# Nanobody design against a Geoglobus TOPRIM domain-containing protein

Target sequence: MIGLREFEKLLRLIEELRIESESGAVILVEGRKDTIALRKLGVRGEIIETSTTSNHSIFDAVGERKVVIFTDWDNKGKKLKTRLSELFRNADTGIWDGVSAITGRYIHSVEELPDFIESLYIHHRKRM

Starting nanobody, numbered sequentially along the chain: QVQLQESGGGLVQPGGSLRLSCAASGSISNIYVMGWYRQAPGKQREQVATIIGNFLTRYADSVKGRFTISRDNAKNTVYLQMNSLKPEDTAVYYCNAEYFGGSGITEESWGQGTQVTVSS

Here is the predicted structure of the unmutated complex.
């Protein structure tokens, strides 16, 4: 289980994602379950589910807005992140980098984040 | 240290509503969880609702769909909207804050409690 310092960093990264979304950034995820997970984490801005949307259509929908790439961090999600980074050269991948570095030994997908955060909270509260 | 002040308790009829408030003060910059617990006479204190990291809410099964926790970070205040109140909701309600205390530890603070009584 990750330590308390990593838990704090994870919460700050999720808050950063929420702030980016509130500021008008478009978040790119793989599919519907990822969107549901991010809504549980309080992300309220626009999310595009890239598994059902062509690259051309994604580009058109985004327009001039900032992009945050938040795909899964399994092999498929990493490949998708790379392809989306090539399409959106100024996209933010820093939040993805931080979250995957903290969580990647335990979970591999965005949809797992809400339950994982809850489990970390329960784990650290029991040790109080 | 973090200090907590609850308000909003009282007597209400079954089916009624109350809104509890809890204002945090003191060393508040590292609070990462706020929440509500309750204790009925003769029972153990139980979690009612918590909010983790300003976004992830958790509820006891007995209050899901009836109670809503929310947090106003600008005021460092957490609220519990209690709807469709039942006699079994009668308890002293306590506010709780958990915060990073530095040096890799967490600490918590409790309010004094506010009485909620649901009775005909």
């Amino acid at each position: 289980m990750i330590g308390l310092r990593e838990f704090e960093k994870l919460l700050r990264l999720i808050e950063e994602l929420r702030i980016e979304s509130e500021s008008g950034a478009v978040i790119l995820v793989e599919g519907r379950k990822d969107t549901i997970a991010l809504r549980k984490l309080g992300v309220r801005g626009e999310i595009i589910e890239t598994s059902t949307t062509s690259n051309h259509s994604i580009f058109d929908a985004v327009g001039e807005r900032k992009v945050v790439i938040f795909t899964d961090w399994d092999n498929k999600g990493k490949k998708l992140k790379t392809r989306l980074s090539e399409l959106f050269r100024n996209a933010d991948t820093g939040i993805w980098d931080g979250v995957s570095a903290i969580t990647g030994r335990y979970i591999h997908s965005v949809e797992e984040l809400p339950d994982f955060i809850e489990s970390l909270y329960i784990h650290h509260r029991k040790r109080m | 240290q973090v200090q907590l002040q609850e308000s909003g308790g009282g007597l209400v009829q079954p089916g009624g509503s109350l809104r509890l408030s809890c204002a945090a003060s003191g060393s508040i910059s590292n609070i990462y969880v706020m929440g509500w617990y309750r204790q009925a006479p003769g029972k153990q204190r139980e979690q009612v609702a918590t909010i983790i990291g300003n976004f992830l809410t958790r509820y006891a099964d007995s209050v899901k769909g009836r109670f809503t926790i929310s947090r106003d970070n600008a005021k460092n205040t957490v609220y519990l909207q209690m709807n469709s109140l039942k006699p079994e909701d009668t308890a002293v309600y306590y506010c709780n804050a958990e915060y990073f205390g530095g040096s890799g530890i967490t600490e918590e603070s409790w309010g004094q409690g506010t009485q909620v009584t649901v009775s005909s």

All structures and binding effects here are predicted by computation, and none was measured experimentally.

1. Phe100→Leu shrinks a CDR3 residue of the nanobody that rests against target Leu4 and Glu8. Predicted affinity falls, so the starting design remains the running best. Leucine keeps Leu4 and trades Glu8 for Arg5. Binder Tyr32 gains target Leu4 and binder Phe55 gains target Leu11, but binder Glu98 and Thr106 stop packing on target Tyr121 and Leu4, respectively. These losses may outweigh the gains.

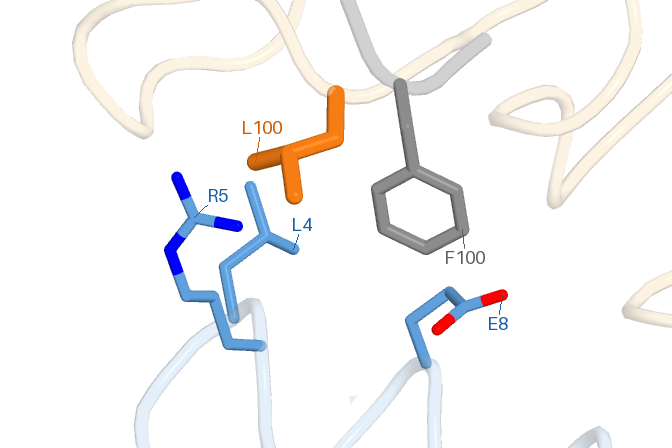
Phe100→Leu near target Leu4, Arg5 and Glu8, with the old side chain gray, the new one orange and the target's residues blue. The close-ups each come from a single predicted structure, whose polar contacts are dashed; the description keeps to bonds found in a majority of the models.

2. Tyr32→Arg replaces a CDR1 ring that lies against target Phe7 and Leu11. The result is a large predicted loss, and the mutation is dropped. No reliable bound structure emerges, plausibly because a flexible, charged side chain is a poor partner for this hydrophobic patch.

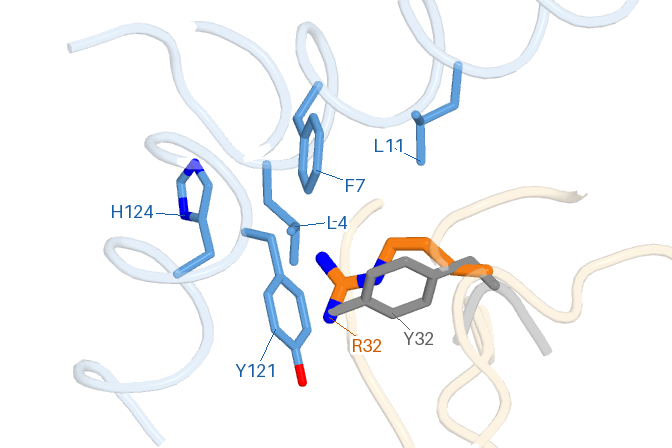
Tyr32→Arg with target Leu4, Phe7, Leu11, Tyr121 and His124.

3. Thr106→Ser/Glu107→Arg alters adjacent CDR3 residues: Thr106 touches target Leu4, while Glu107 has no consistent partner. The modelled interaction gets stronger, and this candidate becomes the running best. Ser106 still meets Leu4 and Arg107 makes no lasting contact, so the contacts do not explain the gain. Neither mutation can be credited alone.

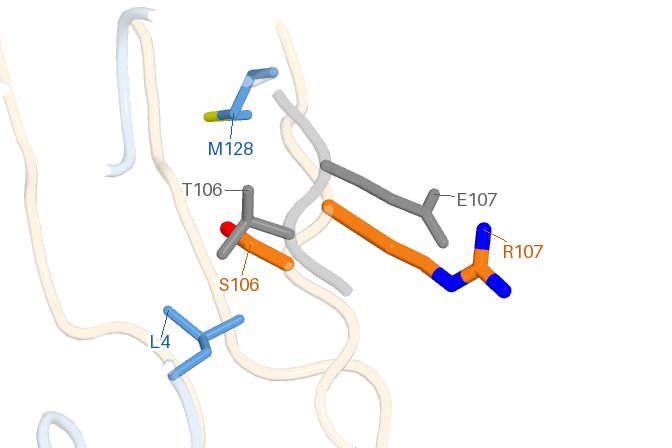
Thr106→Ser/Glu107→Arg with target Leu4 and Met128.

4. Phe100→His puts a smaller, more polar ring in place of the one against target Leu4 and Glu8. It is predicted to diminish binding and is not kept. Histidine retains both partners, and binder Tyr32, Phe55 and Arg58 pick up target Leu4, Leu11 and Tyr121, respectively. However, binder Leu56 leaves target Pro114 and Arg58 leaves target Ile122. A polar ring may suit the hydrocarbon side chain of Leu4 less well.

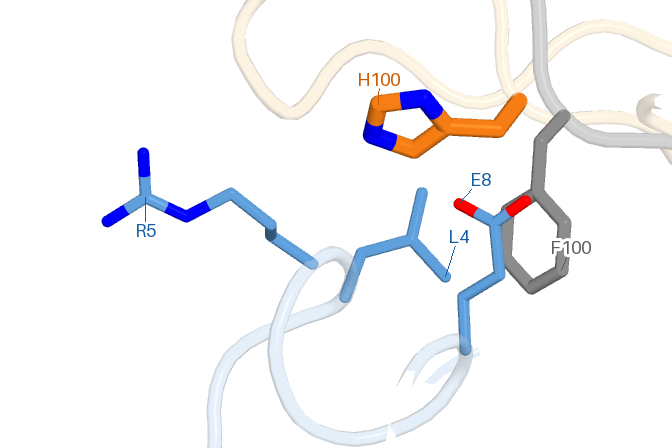
Phe100→His with target Leu4, Arg5 and Glu8.

5. Phe100→Leu, now alongside Ser106 and Arg107, again removes the ring that packs against target Leu4 and Glu8. Predicted affinity is about unchanged, and the running best stands. Leucine holds only Leu4. The backbone of binder Ser29 gains a hydrogen bond to target Arg12, and binder Tyr32 and Phe55 reach target Leu4 and Leu11, while binder Leu56 loses target Pro114. The trades appear to cancel.

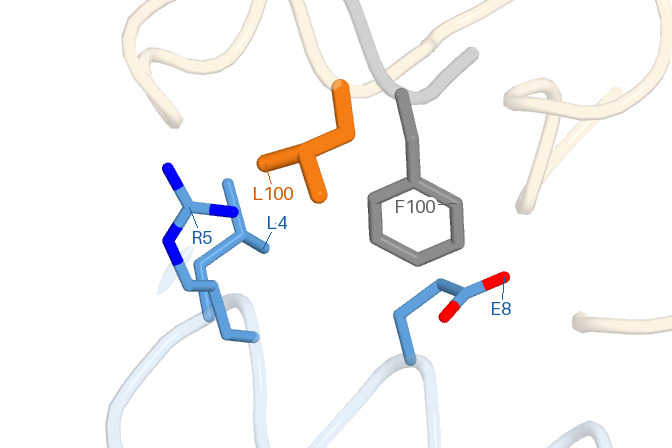
Phe100→Leu with target Leu4, Arg5 and Glu8.

6. Val33→Pro/Gly104→Thr changes a CDR1 residue seated on target Tyr121 and a CDR3 glycine that grazes target Leu4 and Arg5. Predicted affinity falls sharply, and both mutations are discarded. The candidate has no dependable binding orientation. Proline removes a backbone hydrogen-bond donor and threonine restricts a flexible position, so either could distort its loop.

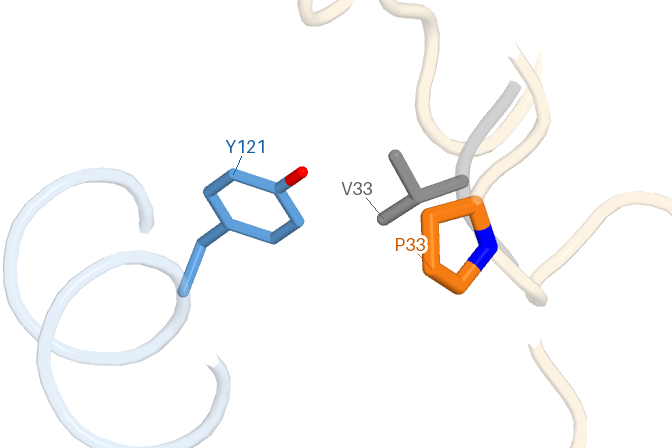
Val33→Pro with target Tyr121.

7. Phe55→Met/Ile105→Lys replaces the CDR2 ring that contacts target Ile14, Arg18 and Leu41, along with a CDR3 residue that only brushes target Leu4. The modelled interaction gets much weaker, so neither is kept. Met55 retains Leu41 but shifts from Ile14 and Arg18 to target Gly42 and Arg44, while Lys105 stays marginal. Loss of the ring's broad packing is the likelier cause, although the mutations are not tested separately.

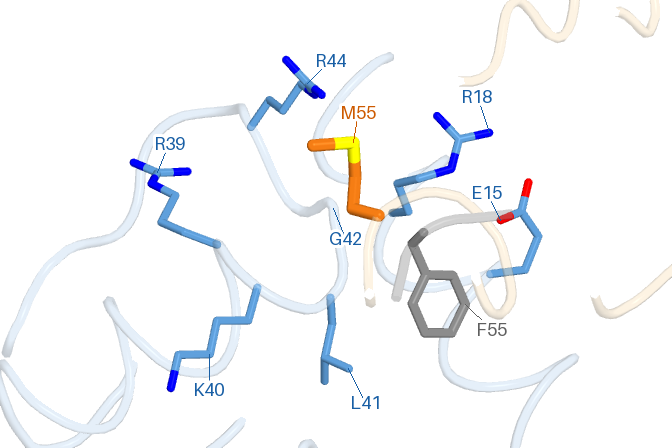
Phe55→Met with target Glu15, Arg18, Arg39, Lys40, Leu41, Gly42 and Arg44.

8. Leu56→Gly removes a CDR2 side chain that packs against target Pro114, Ile117 and Glu118. This is predicted to diminish binding greatly, and the running best keeps leucine. The placement of the nanobody becomes uncertain. Glycine probably leaves a gap against this target helix and may also loosen the loop.

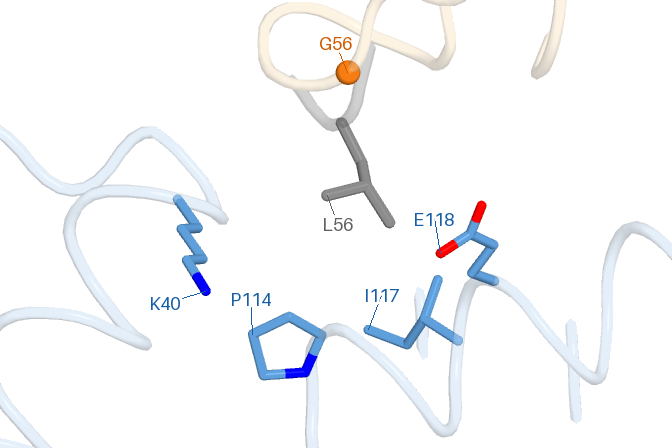
Leu56→Gly with target Lys40, Pro114, Ile117 and Glu118.

9. Glu98→Asp/Ser103→Thr lies entirely in CDR3. Glu98 hydrogen-bonds to target Tyr121, forms a salt bridge with Arg125, and packs against both and Met128; Ser103 just skims target Arg5. The pair gives a predicted loss and is set aside. Asp98 keeps the salt bridge and Met128 but loses Tyr121 and the packing on Arg125, and Thr103 has no steady partner. Binder Asn96 gains a hydrogen bond to Arg125, and binder Ser106 meets Met128. Aspartate may be too short to reach Tyr121, though Thr103 could also contribute.

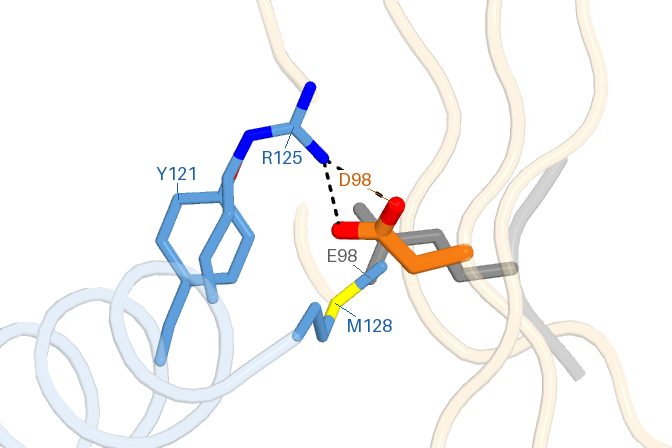
Glu98→Asp with target Tyr121, Arg125 and Met128.

10. Ile28→Thr makes a CDR1 residue with no regular target contact more polar. The modelled interaction holds roughly level, and the mutation is not adopted. Threonine is equally unengaged, which probably explains the tolerance.

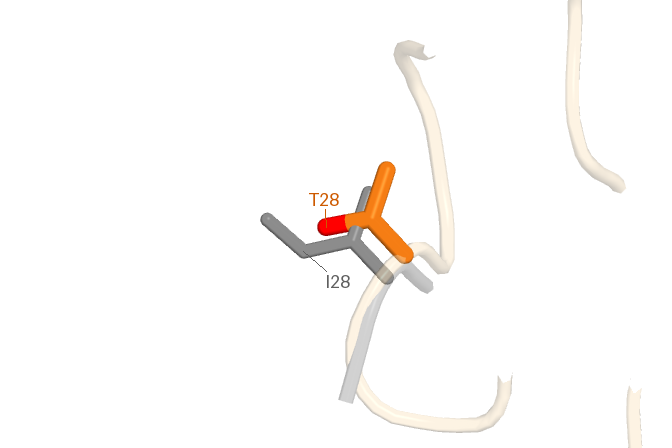
Ile28→Thr, with no target residue close enough to be drawn.

11. Val33→Ala trims the CDR1 side chain resting on target Tyr121. Predicted affinity rises, making this the running best. Alanine still touches Tyr121, and binder Tyr32 and Thr50 now pack there too. Framework Tyr37 of the binder adds packing against target Arg125. The smaller side chain probably lets its neighbors settle closer around the target's ring.

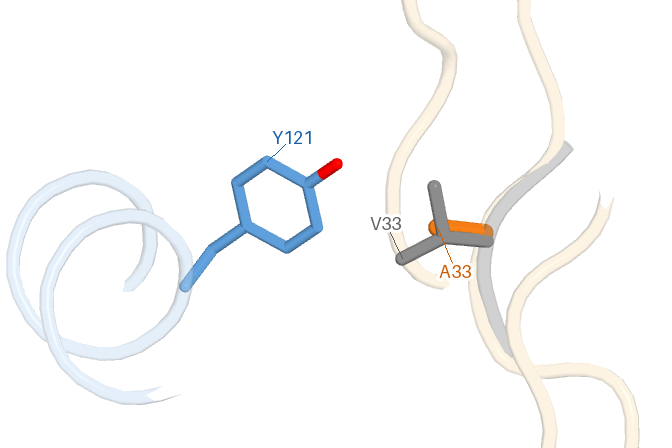
Val33→Ala with target Tyr121.

12. Glu98→Tyr puts an aromatic ring in place of the CDR3 acid that bonds to target Tyr121 and Arg125 and touches Met128. Predicted binding stays about the same, so glutamate is retained. Tyrosine packs against Tyr121 and Arg125, without the hydrogen bond, salt bridge or Met128 contact. Binder Tyr32 loses target Leu11 and Tyr121, and binder Tyr37 loses its packing on Arg125. The ring's packing may compensate, suggesting that reach matters more here than charge.

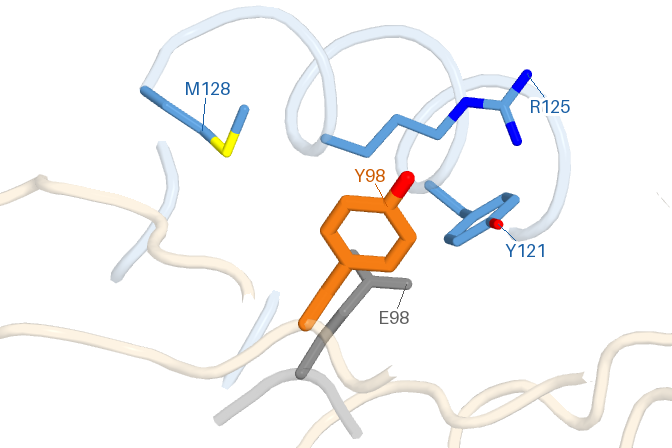
Glu98→Tyr with target Tyr121, Arg125 and Met128.

13. Phe100→Leu is applied with Ala33 in place, where the phenylalanine contacts target Leu4, Phe7 and Glu8. It is predicted to boost binding and joins the running best. Leucine packs against target Leu4 and Arg5, and the backbone of binder Ser29 hydrogen-bonds to target Arg12. Binder Tyr32 moves from target Leu11 to Leu4, while binder Ile52 takes up Leu11. Packing of binder Tyr37 on target Arg125 and of binder Leu56 on target Pro114 is lost. Given its earlier predicted loss and neutral result, leucine seems to depend on its surroundings. Ala33 may allow a better fit, though similar contact shifts in candidate 5 leave the cause uncertain.

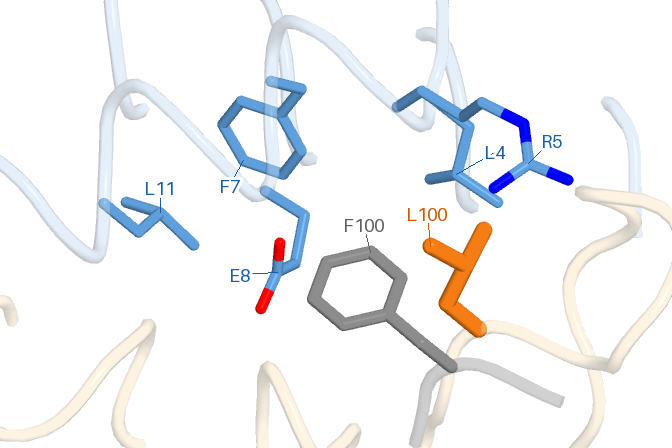
Phe100→Leu with target Leu4, Arg5, Phe7, Glu8 and Leu11.

14. Ile52→Pro replaces a CDR2 residue that touches both target Leu11 and Tyr121. A large predicted loss follows, and isoleucine stays. No convincing complex is obtained. Proline probably cannot span these two target helices and may bend the loop that carries binder Phe55 and Leu56.

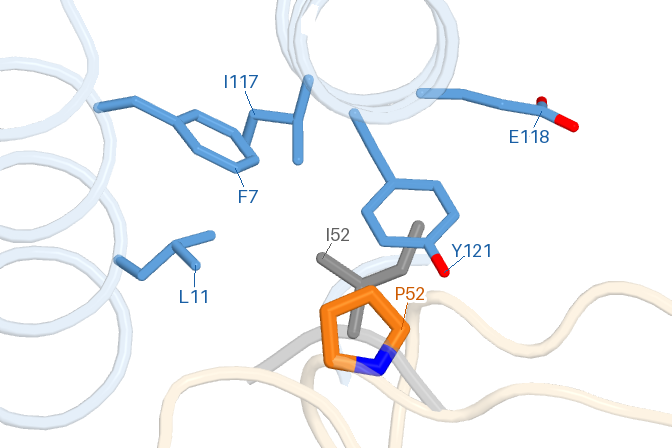
Ile52→Pro, with the variant laid onto the earlier design's pose, near target Phe7, Leu11, Ile117, Glu118 and Tyr121.

15. Ile105→Thr changes the CDR3 residue that lightly brushes target Leu4. Predicted affinity shows no clear change, and the running best is unaltered. Threonine is just as peripheral, suggesting that this position contributes little.

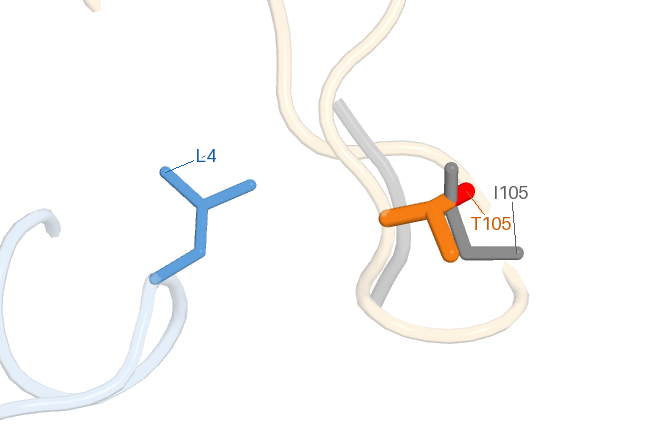
Ile105→Thr with target Leu4.

The best design overall is candidate 13, carrying Val33→Ala/Phe100→Leu/Thr106→Ser/Glu107→Arg. It shows a large predicted gain over the start, and its interface is modelled with confidence.

Final sequence: QVQLQESGGGLVQPGGSLRLSCAASGSISNIYAMGWYRQAPGKQREQVATIIGNFLTRYADSVKGRFTISRDNAKNTVYLQMNSLKPEDTAVYYCNAEYLGGSGISRESWGQGTQVTVSS

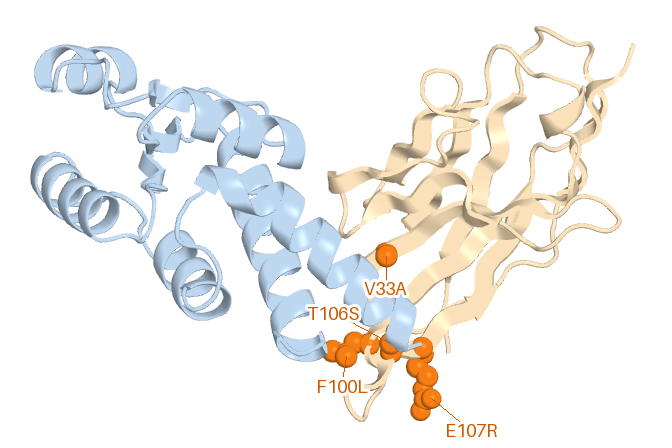
The whole final complex, with the target pale blue, the binder pale orange and side chains that differ from the start as orange spheres.

The predictions favor a binder that covers the target's helical face from Leu4 to Arg18 and closes around Tyr121. On the binder, that means an aromatic residue at 32 against target Leu4, Phe7 and Tyr121, a small one at 33, and hydrophobic side chains at 52 and 56 against target Leu11, Tyr121 and Ile117. The ring at 55, covering target Leu11, Ile14, Arg18 and Leu41, also appears worth keeping. At 100, against target Leu4 and Arg5, leucine is favored only once the other retained mutations are present.

Binder position 98 appears to need enough length to reach target Tyr121 and Arg125, which glutamate and tyrosine both provide. Salt bridges from binder Arg58 to target Glu118 and from binder Glu108 to target Arg125 complete the modelled interface, although neither binder residue is varied. Ser106 and Arg107 are favored as a pair, while peripheral positions 28 and 105 tolerate threonine. The predictions argue against arginine at 32, proline at 52, glycine at 56 and histidine at 100. Proline at 33, methionine at 55 and aspartate at 98 are also suspect, but each is seen only with a second mutation.